# Designing a minibinder against YbeY

The target is the endoribonuclease YbeY from a Chloroflexota bacterium. The site spans several strands, a neighbouring helix and loops, mixing hydrophobic and charged side chains.

Target sequence: MGAAVAVDLEIIDETGLAERHLGLIRAMVRRTLETQNLDGQYQLSVTVVDDARSRELNATHRGIDSATDVLSFPLVTDDGASFVLPPGEATHLGDIVISFHRAIEQARDYGHTPEREIGYLAVHGTLHLLGYDHEDDEDRMLMRIREEEVLADLPR

Starting binder, 92 residues: DEEEEREELKEELEEQIKKAKRRIKKLMKIIAKIIEAIKNKKDSKELRDYKTEAELYLIILRMWMNRLGDLKERLREVEDDDDDEDRRRRRR

Co-folded model of the target and the binder:
């Protein structure tokens, strides 16, 4: 394979409680990007947020029917007019925000390990930054296939 | 080697500051595009969605501005340690 991708992932834990999960988040994000056959340099971040930030995001999200335990904030526009980068500069995919305590609660509710749920959220958020969505059945299937590829080795 | 480690930390902080500034600029551009869409006076569900999206990006922008401030403070602390060492040497 001649394509090489360089990923600069910054993980920020605002909670101080997710330290044991940061390695998994890094692995899942990198694994997700590796499945996409990308060329070039990419930068993105994952921020794990506490309850105060989660409540702020949830309050703002009122009236939008979407999951609030992970949110993605793309920096690459979808209008087809890609922001032209100078040669050698990284493409800034954007930011992923994971609500730590909501992730733990969802894991309990679904009967998953916290690791499985947090890993899923990292994968899901990364795919959204890459332009995947789930607005129709085809897009949902494609996204689910990619998620299953990355999550296959995680304990349930 | 403590001096080498401090220089490496300083360089890392400077690089992180550059990255944070770039991210803040991109966030501001996205927010400006959303605000421009709002100005087109669409009185609809789309208008509410754009306003919500702008508010969410503003929260993320604030997070990055706070992080930039923290990074700058850390860099100042590293630079102050260097300045204190240089002042001690010169006073002898």
């Amino acid at each position: 394979m001649g394509a090489a991708v360089a990923v600069d992932l910054e993980i920020i834990d605002e909670t101080g409680l997710a330290e044991r999960h940061l390695g998994l988040i890094r692995a899942m994000v990198r694994r997700t990007l590796e499945t996409q056959n990308l060329d070039g340099q990419y930068q993105l971040s994952v921020t794990v947020v506490d309850d105060a930030r989660s409540r702020e995001l949830n309050a703002t999200h009122r009236g939008i029917d979407s999951a609030t335990d992970v949110l993605s904030f793309p920096l690459v526009t979808d209008d087809g007019a890609s922001f032209v980068l100078p040669p050698g500069e990284a493409t800034h995919l954007g930011d992923i925000v994971i609500s730590f305590h909501r992730a733990i609660e969802q894991a309990r509710d679904y009967g998953h390990t916290p690791e499985r749920e947090i890993g899923y959220l990292a994968v899901h958020g990364t795919l959204h930054l890459l332009g995947y969505d789930h607005e129709d059945d085809e897009d949902r299937m494609l996204m689910r296939i990619r998620e299953e590829e990355v999550l296959a080795d995680l304990p349930r | 080697d403590e001096e080498e480690e401090r220089e490496e930390l300083k360089e890392e902080l400077e690089e992180q500051i550059k990255k944070a500034k770039r991210r803040i600029k991109k966030l501001m551009k996205i927010i400006a595009k959303i605000i421009e869409a709002i100005k087109n006076k669409k009185d609809s569900k789309e208008l509410r969605d754009y306003k919500t999206e702008a508010e969410l990006y503003l929260i993320i922008l604030r997070m990055w501005m706070n992080r930039l401030g923290d990074l700058k403070e850390r860099l100042r602390e590293v630079e102050d340690d260097d300045d204190d060492e240089d002042r001690r040497r010169r006073r002898r």

All structures and binding effects here are computed, not measured, and may be mistaken. Each mutant changes the binder and is compared with the incumbent, the best design so far.

## 1. Positions 19, 57, 59 and 63

Could Lys19→Thr, Tyr57→Phe, Ile59→Asn and Met63→Gln tighten the binder's hold? On the target, Lys19 pairs with Asp8, Tyr57 hydrogen-bonds to Pro74's backbone, Ile59 touches Glu56 and Leu57, and Met63 touches Thr47 and Arg53.

Prediction: No, a far looser hold, with no reliable pose. Losing polar links and hydrophobic packing together may be responsible.

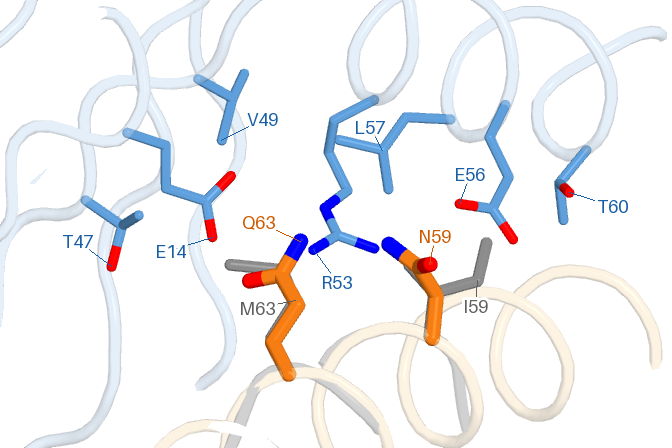
Met63→Gln and Ile59→Asn overlaid on the earlier pose near target Arg53 and Leu57, with old side chains gray, new ones orange and target residues blue. In every panel, a dashed line is a polar contact in that particular model; only those that persist from model to model count as bonds in the text.

## 2. Position 29

Say we introduce Lys29→Arg, where lysine has no lasting target contact. Gain, loss or no real change?

Prediction: No real change. Arginine keeps the charge and finds no steady partner either, so the incumbent stays.

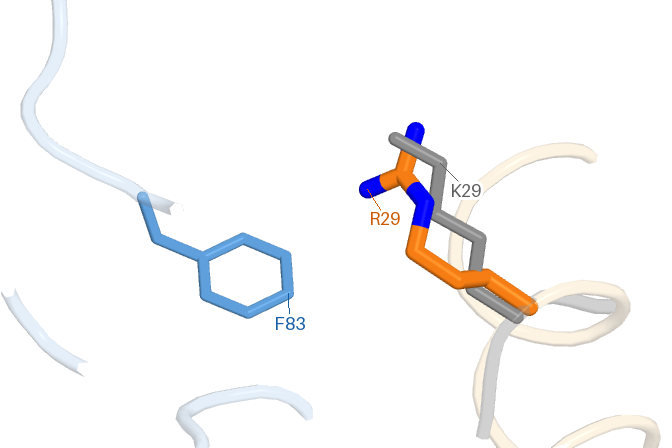
Lys29→Arg with target Phe83.

## 3. Position 63

Met63, on the second helix, rests against target Thr47 and Arg53. Would Met63→Arg be worth keeping?

Prediction: No, binding declines sharply, and the pose becomes uncertain. This patch probably prefers methionine's flexible, nonpolar chain, and target Arg53 may repel the added charge.

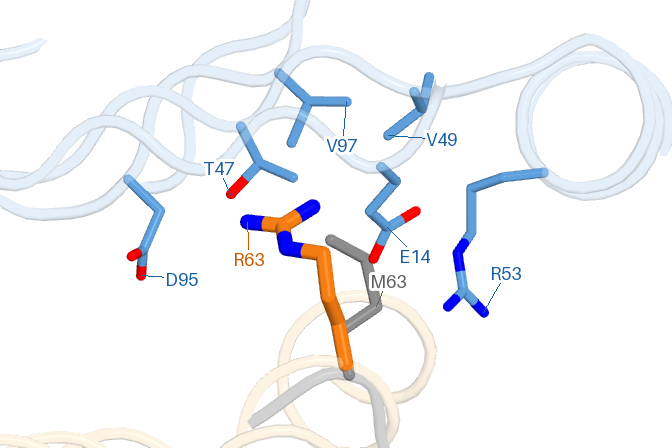
Met63→Arg overlaid on the earlier pose near target Thr47 and Arg53.

## 4. Positions 23, 29, 57 and 67

Binder Arg23 and Arg67 form salt bridges with target Asp95 and Glu10, respectively, while Tyr57 lies against target Phe73 and Pro74. What's the verdict on Arg23→Trp, Lys29→Arg, Tyr57→Lys and Arg67→Lys?

Prediction: Unfavourable, with much weaker binding and no dependable pose. Removing Arg23's charge and Tyr57's ring could both contribute.

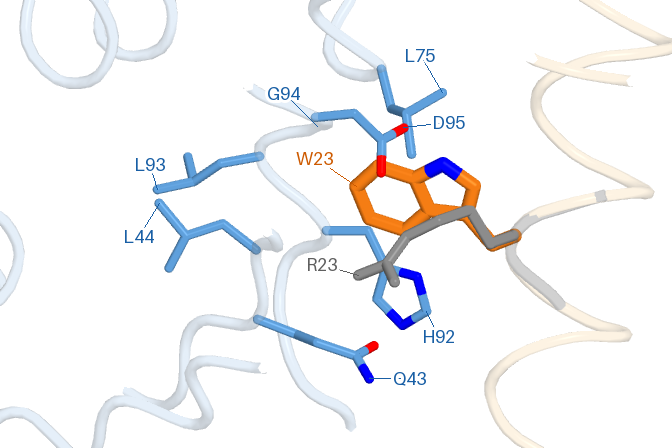
Arg23→Trp overlaid on the earlier pose near target Leu75 and Asp95.

## 5. Positions 33 and 56

Binder Lys33 pairs with target Asp79, and binder Leu56 touches target Leu57, Thr60, His61 and Phe73. Do Lys33→Gly and Leu56→Val make a better or worse binder?

Prediction: A worse binder. The pose shifts, Gly33 only grazes target Val84, and Val56 keeps its neighbours except target Leu57. Binder Lys26 replaces Lys19 as the partner of target Asp8, but the new contacts apparently fail to offset the losses.

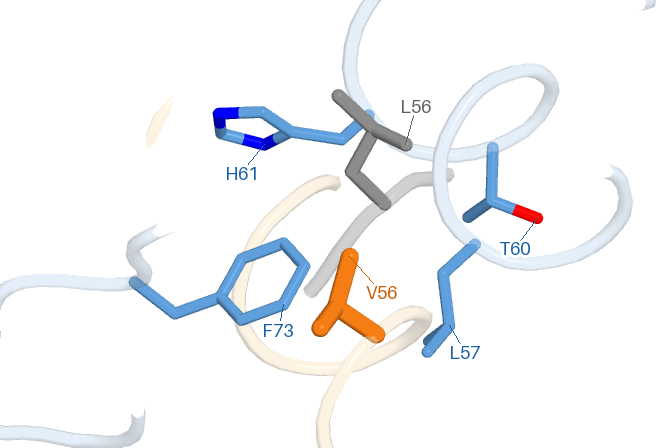
Leu56→Val with target Leu57, Thr60, His61 and Phe73.

## 6. Position 23

Arg23, on the first helix, lies against target Leu75 and pairs with target Asp95. Could Arg23→Gly tighten the hold?

Prediction: No, a much looser hold, without a trustworthy pose. A long, positive side chain seems important beside this acidic strand, and glycine may also destabilize the helix.

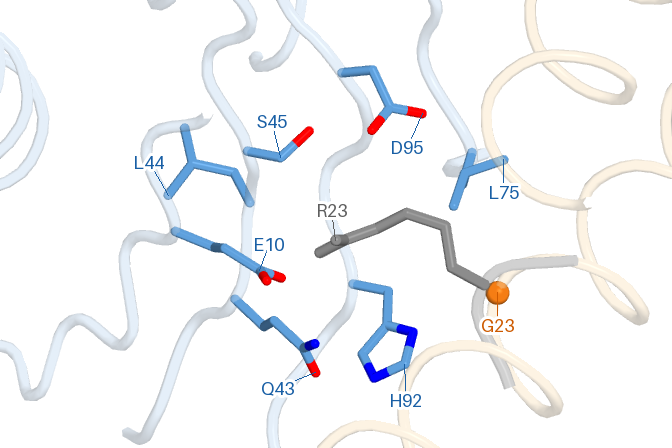
Arg23→Gly with target Leu75 and Asp95.

## 7. Positions 19 and 30

Say we combine Lys19→Glu and Ile30→Leu, replacing residues that contact target Asp8 and Leu75, respectively. Gain, loss or no real change?

Prediction: Loss, with the pose unresolved. Glutamate plausibly repels target Asp8, though leucine's different branching may also matter.

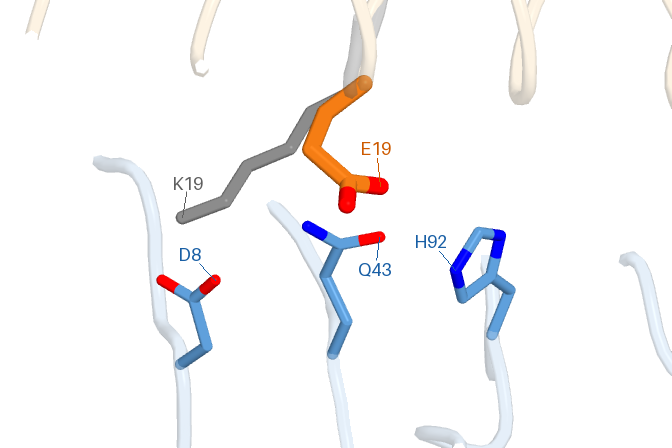
Lys19→Glu with target Asp8, Gln43 and His92.

## 8. Positions 26 and 27

Binder Lys26 and Leu27 both touch target Leu75, and Lys26 also meets target His92. Would Lys26→Tyr and Leu27→Tyr be worth keeping?

Prediction: Yes, binding improves, and this mutant becomes the incumbent. Tyr26 adds packing against target Phe83. Tyr27 packs on target Phe73, Leu75 and Asp95, hydrogen-bonding to Asp95 and to the backbones of Phe73 and Asp95. A ring tipped with a hydroxyl seems suited to this mixed surface, although the two changes share the credit.

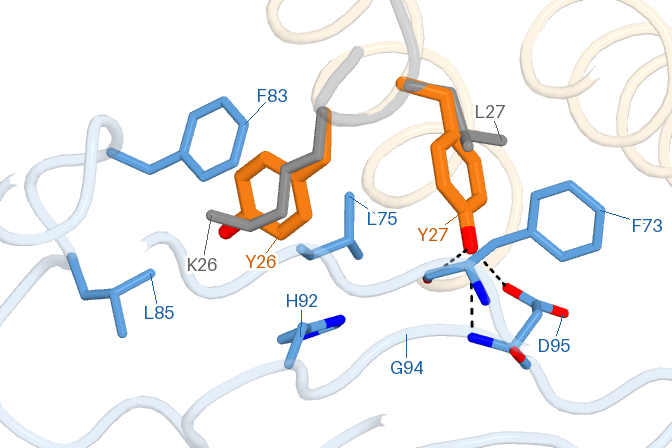
Lys26→Tyr and Leu27→Tyr with target Phe73, Leu75, Phe83 and Asp95.

## 9. Positions 26, 27, 63 and 64

Binder Tyr26 touches target Phe83, Met63 touches target Thr47, and Tyr27 and Trp64 hydrogen-bond to target Asp95. What's the verdict on Tyr26→Arg, Tyr27→Phe, Met63→Ile and Trp64→Met?

Prediction: Strongly unfavourable, with no credible pose. Stripping two hydrogen-bond donors from around target Asp95 is one possible cause.

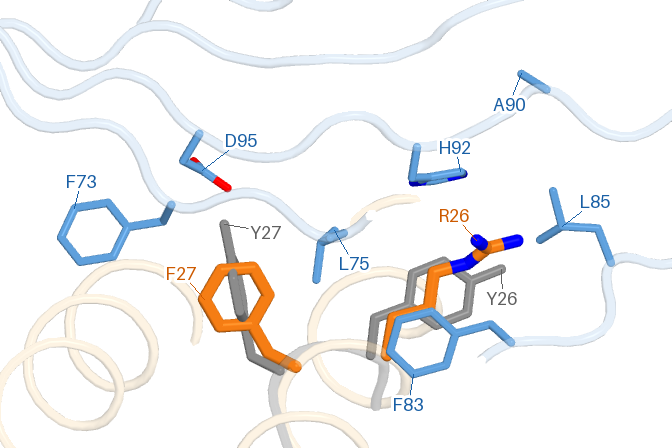
Tyr26→Arg and Tyr27→Phe overlaid on the earlier pose near target Phe83 and Asp95.

## 10. Positions 27, 30, 59 and 60

Do Tyr27→Ala, Ile30→Phe, Ile59→Asn and Ile60→Trp make a better or worse binder? Binder Tyr27 and Ile60 meet target Phe73 and Asp95, Ile30 touches target Phe83, and Ile59 lies along the target helix.

Prediction: A far worse binder. Ala27 loses steady contact. Phe30 reaches target Leu75, Asn59 hydrogen-bonds to target Leu57's backbone, and Trp60 hydrogen-bonds to target Asp95. These additions apparently cannot replace Tyr27's network and the contacts lost by binder Arg23.

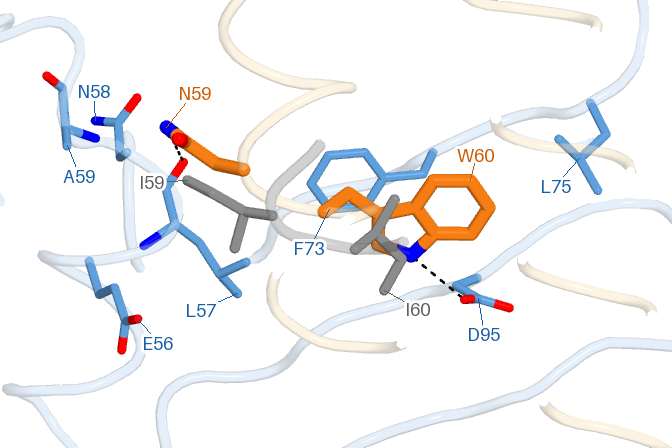
Ile59→Asn and Ile60→Trp with target Leu57, Phe73 and Asp95.

## 11. Positions 23, 56, 57 and 67

Could Arg23→Phe, Leu56→Pro, Tyr57→Gln and Arg67→Ala tighten the hold? On the target, Arg23 bonds to Gln43, Ser45 and Asp95, Leu56 touches Thr60 and His61, Tyr57 touches Phe73, and Arg67 hydrogen-bonds to Thr47.

Prediction: No, a far looser hold, and no convincing pose. Several polar anchors disappear, and proline probably distorts the second helix.

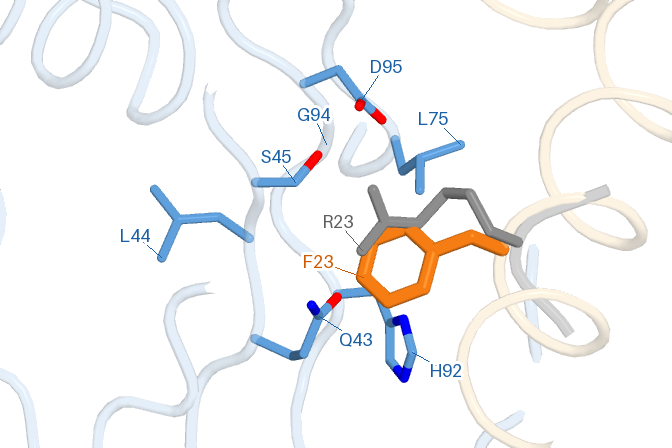
Arg23→Phe overlaid on the earlier pose near target Gln43, Ser45 and Asp95.

## 12. Positions 16, 19, 22 and 23

Say we introduce Gln16→Leu, Lys19→Arg, Arg22→Leu and Arg23→Gly. In order, the old residues brush target Glu10, pair with target Asp8, touch target His92 and pair with target Asp95. Gain, loss or no real change?

Prediction: A large loss, with the pose undetermined. Arg23→Gly, damaging alone in mutant 6, may be explanation enough.

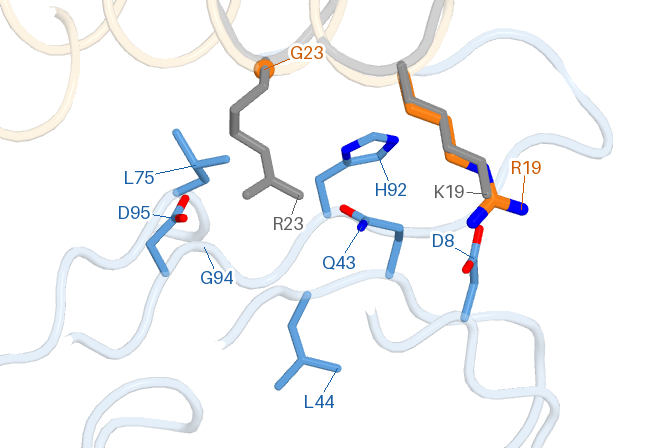
Arg23→Gly and Lys19→Arg overlaid on the earlier pose near target Asp8 and Asp95.

## 13. Positions 26, 33, 56 and 67

Would Tyr26→Arg, Lys33→Gly, Leu56→Val and Arg67→His be worth keeping? On the target, Tyr26 touches Leu75, Phe83 and His92, Leu56 touches Thr60 and His61, and Arg67 meets Ile12 and Thr47. Binder Lys33 now lacks a steady partner.

Prediction: Yes, binding improves, and all four changes enter the incumbent. In a shifted pose, Arg26 hydrogen-bonds to target Gln43, Gly33 skims target Val84, Val56 adds target Phe73, and His67 retains target Ile12. Binder Arg23 takes over target Asp8 from Lys19. Three of these changes appeared in weaker mutants, so their value probably depends on the surrounding residues.

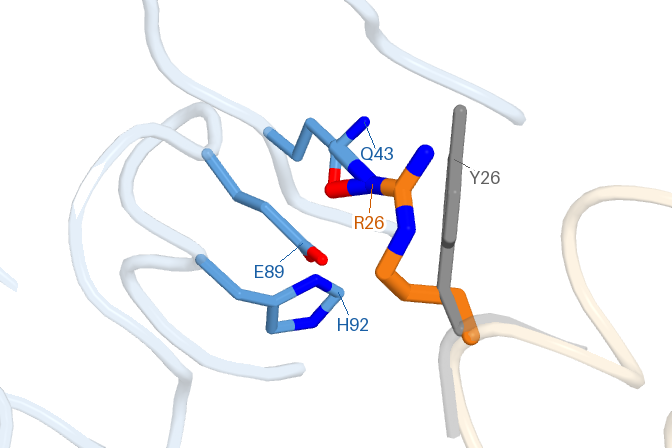
Tyr26→Arg, with the old binder overlaid on the new pose, near target Gln43, Glu89 and His92.

## 14. Positions 57 and 60

Binder Tyr57 now packs on target Phe73 and Leu75 and hydrogen-bonds to target Asp95, which binder Ile60 also touches. What's the verdict on Tyr57→Trp and Ile60→Tyr?

Prediction: Unfavourable, with far weaker binding and no settled pose. Two larger side chains may crowd this spot and disrupt Tyr57's hydrogen bonds.

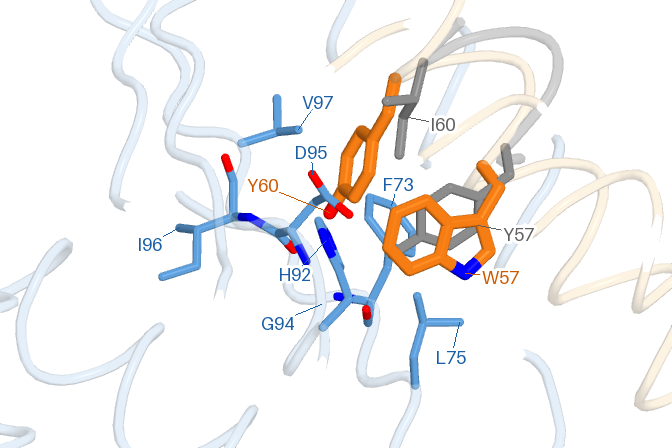
Tyr57→Trp and Ile60→Tyr overlaid on the earlier pose near target Phe73, Leu75 and Asp95.

## 15. Position 53

Binder Glu53 only brushes target Pro74 and Leu75. Does Glu53→Arg make a better or worse binder?

Prediction: A better binder, and the new incumbent. The arginine hydrogen-bonds to target Pro74's backbone and packs against target Leu75. Unlike glutamate, it can donate to a backbone carbonyl, which together with its longer reach probably explains the gain.

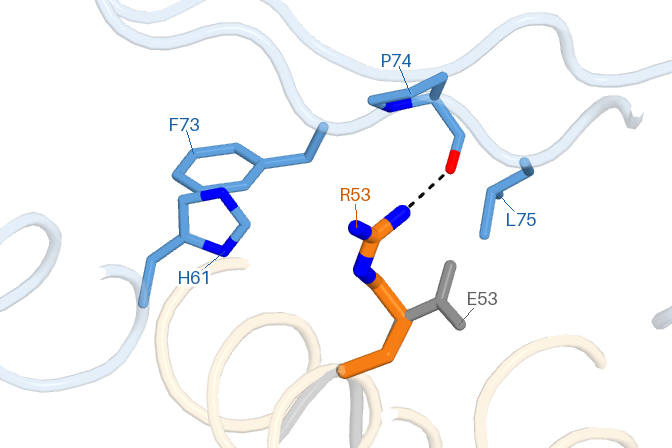
Glu53→Arg with target Pro74 and Leu75.

## 16. Positions 19, 30, 55 and 62

Could Lys19→Pro, Ile30→Leu, Glu55→His and Arg62→Lys tighten the hold? On the target, Lys19 touches Glu10, Ile30 nestles among Leu75, Val84, Leu85 and His92, Glu55 grazes Thr60, and Arg62 pairs with Glu56.

Prediction: No, a much looser hold. Pro19 and Lys62 have no lasting contacts, Leu30 touches only target Leu75 and Phe83, and His55 meets target Thr60. The lost salt bridge, reduced loop packing and a helix-breaking proline could all contribute.

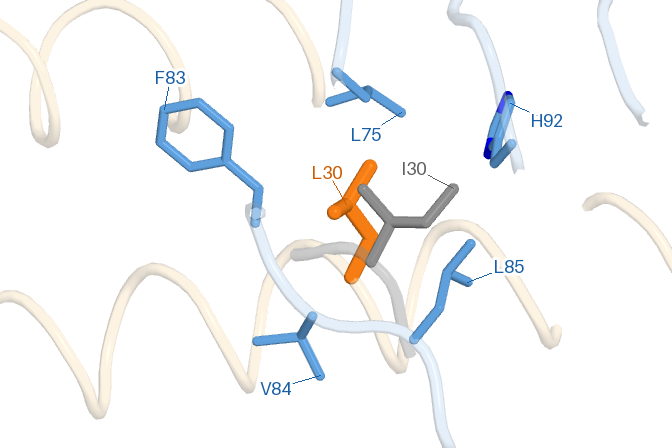
Ile30→Leu with target Leu75, Phe83, Val84, Leu85 and His92.

## What this target wants

Mutant 15 is the best design, predicted to bind far better than the start, with a confidently modelled interface. It carries Lys26→Arg, Leu27→Tyr, Lys33→Gly, Glu53→Arg, Leu56→Val and Arg67→His.

Final sequence: DEEEEREELKEELEEQIKKAKRRIKRYMKIIAGIIEAIKNKKDSKELRDYKTRAEVYLIILRMWMNHLGDLKERLREVEDDDDDEDRRRRRR

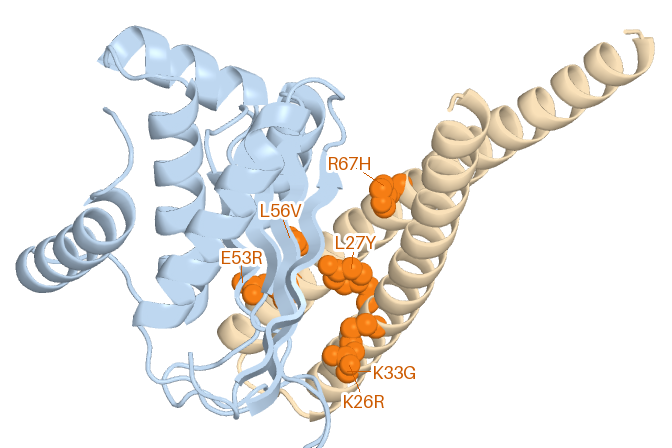
The final complex, target pale blue and binder pale orange, with side chains that differ from the start as orange spheres.

The predictions favor tyrosines at binder positions 27 and 57, whose rings pack while their hydroxyls can bond to target Asp95. They favor arginine at 23 beside the target's acidic strands, at 53 against target Pro74's backbone and, less certainly, at 26 and 62, facing target Gln43 and Glu56. Nonpolar binder residues complete the modelled interface: Ile30 against the target loops, Val56 and Ile59 along the target helix, and Met63 over target Thr47.

Single changes argue against glycine at binder position 23 and arginine at 63. Combined changes suggest avoiding helical prolines, extra bulk at 57 and 60, and the loss of hydrogen-bond donors around target Asp95.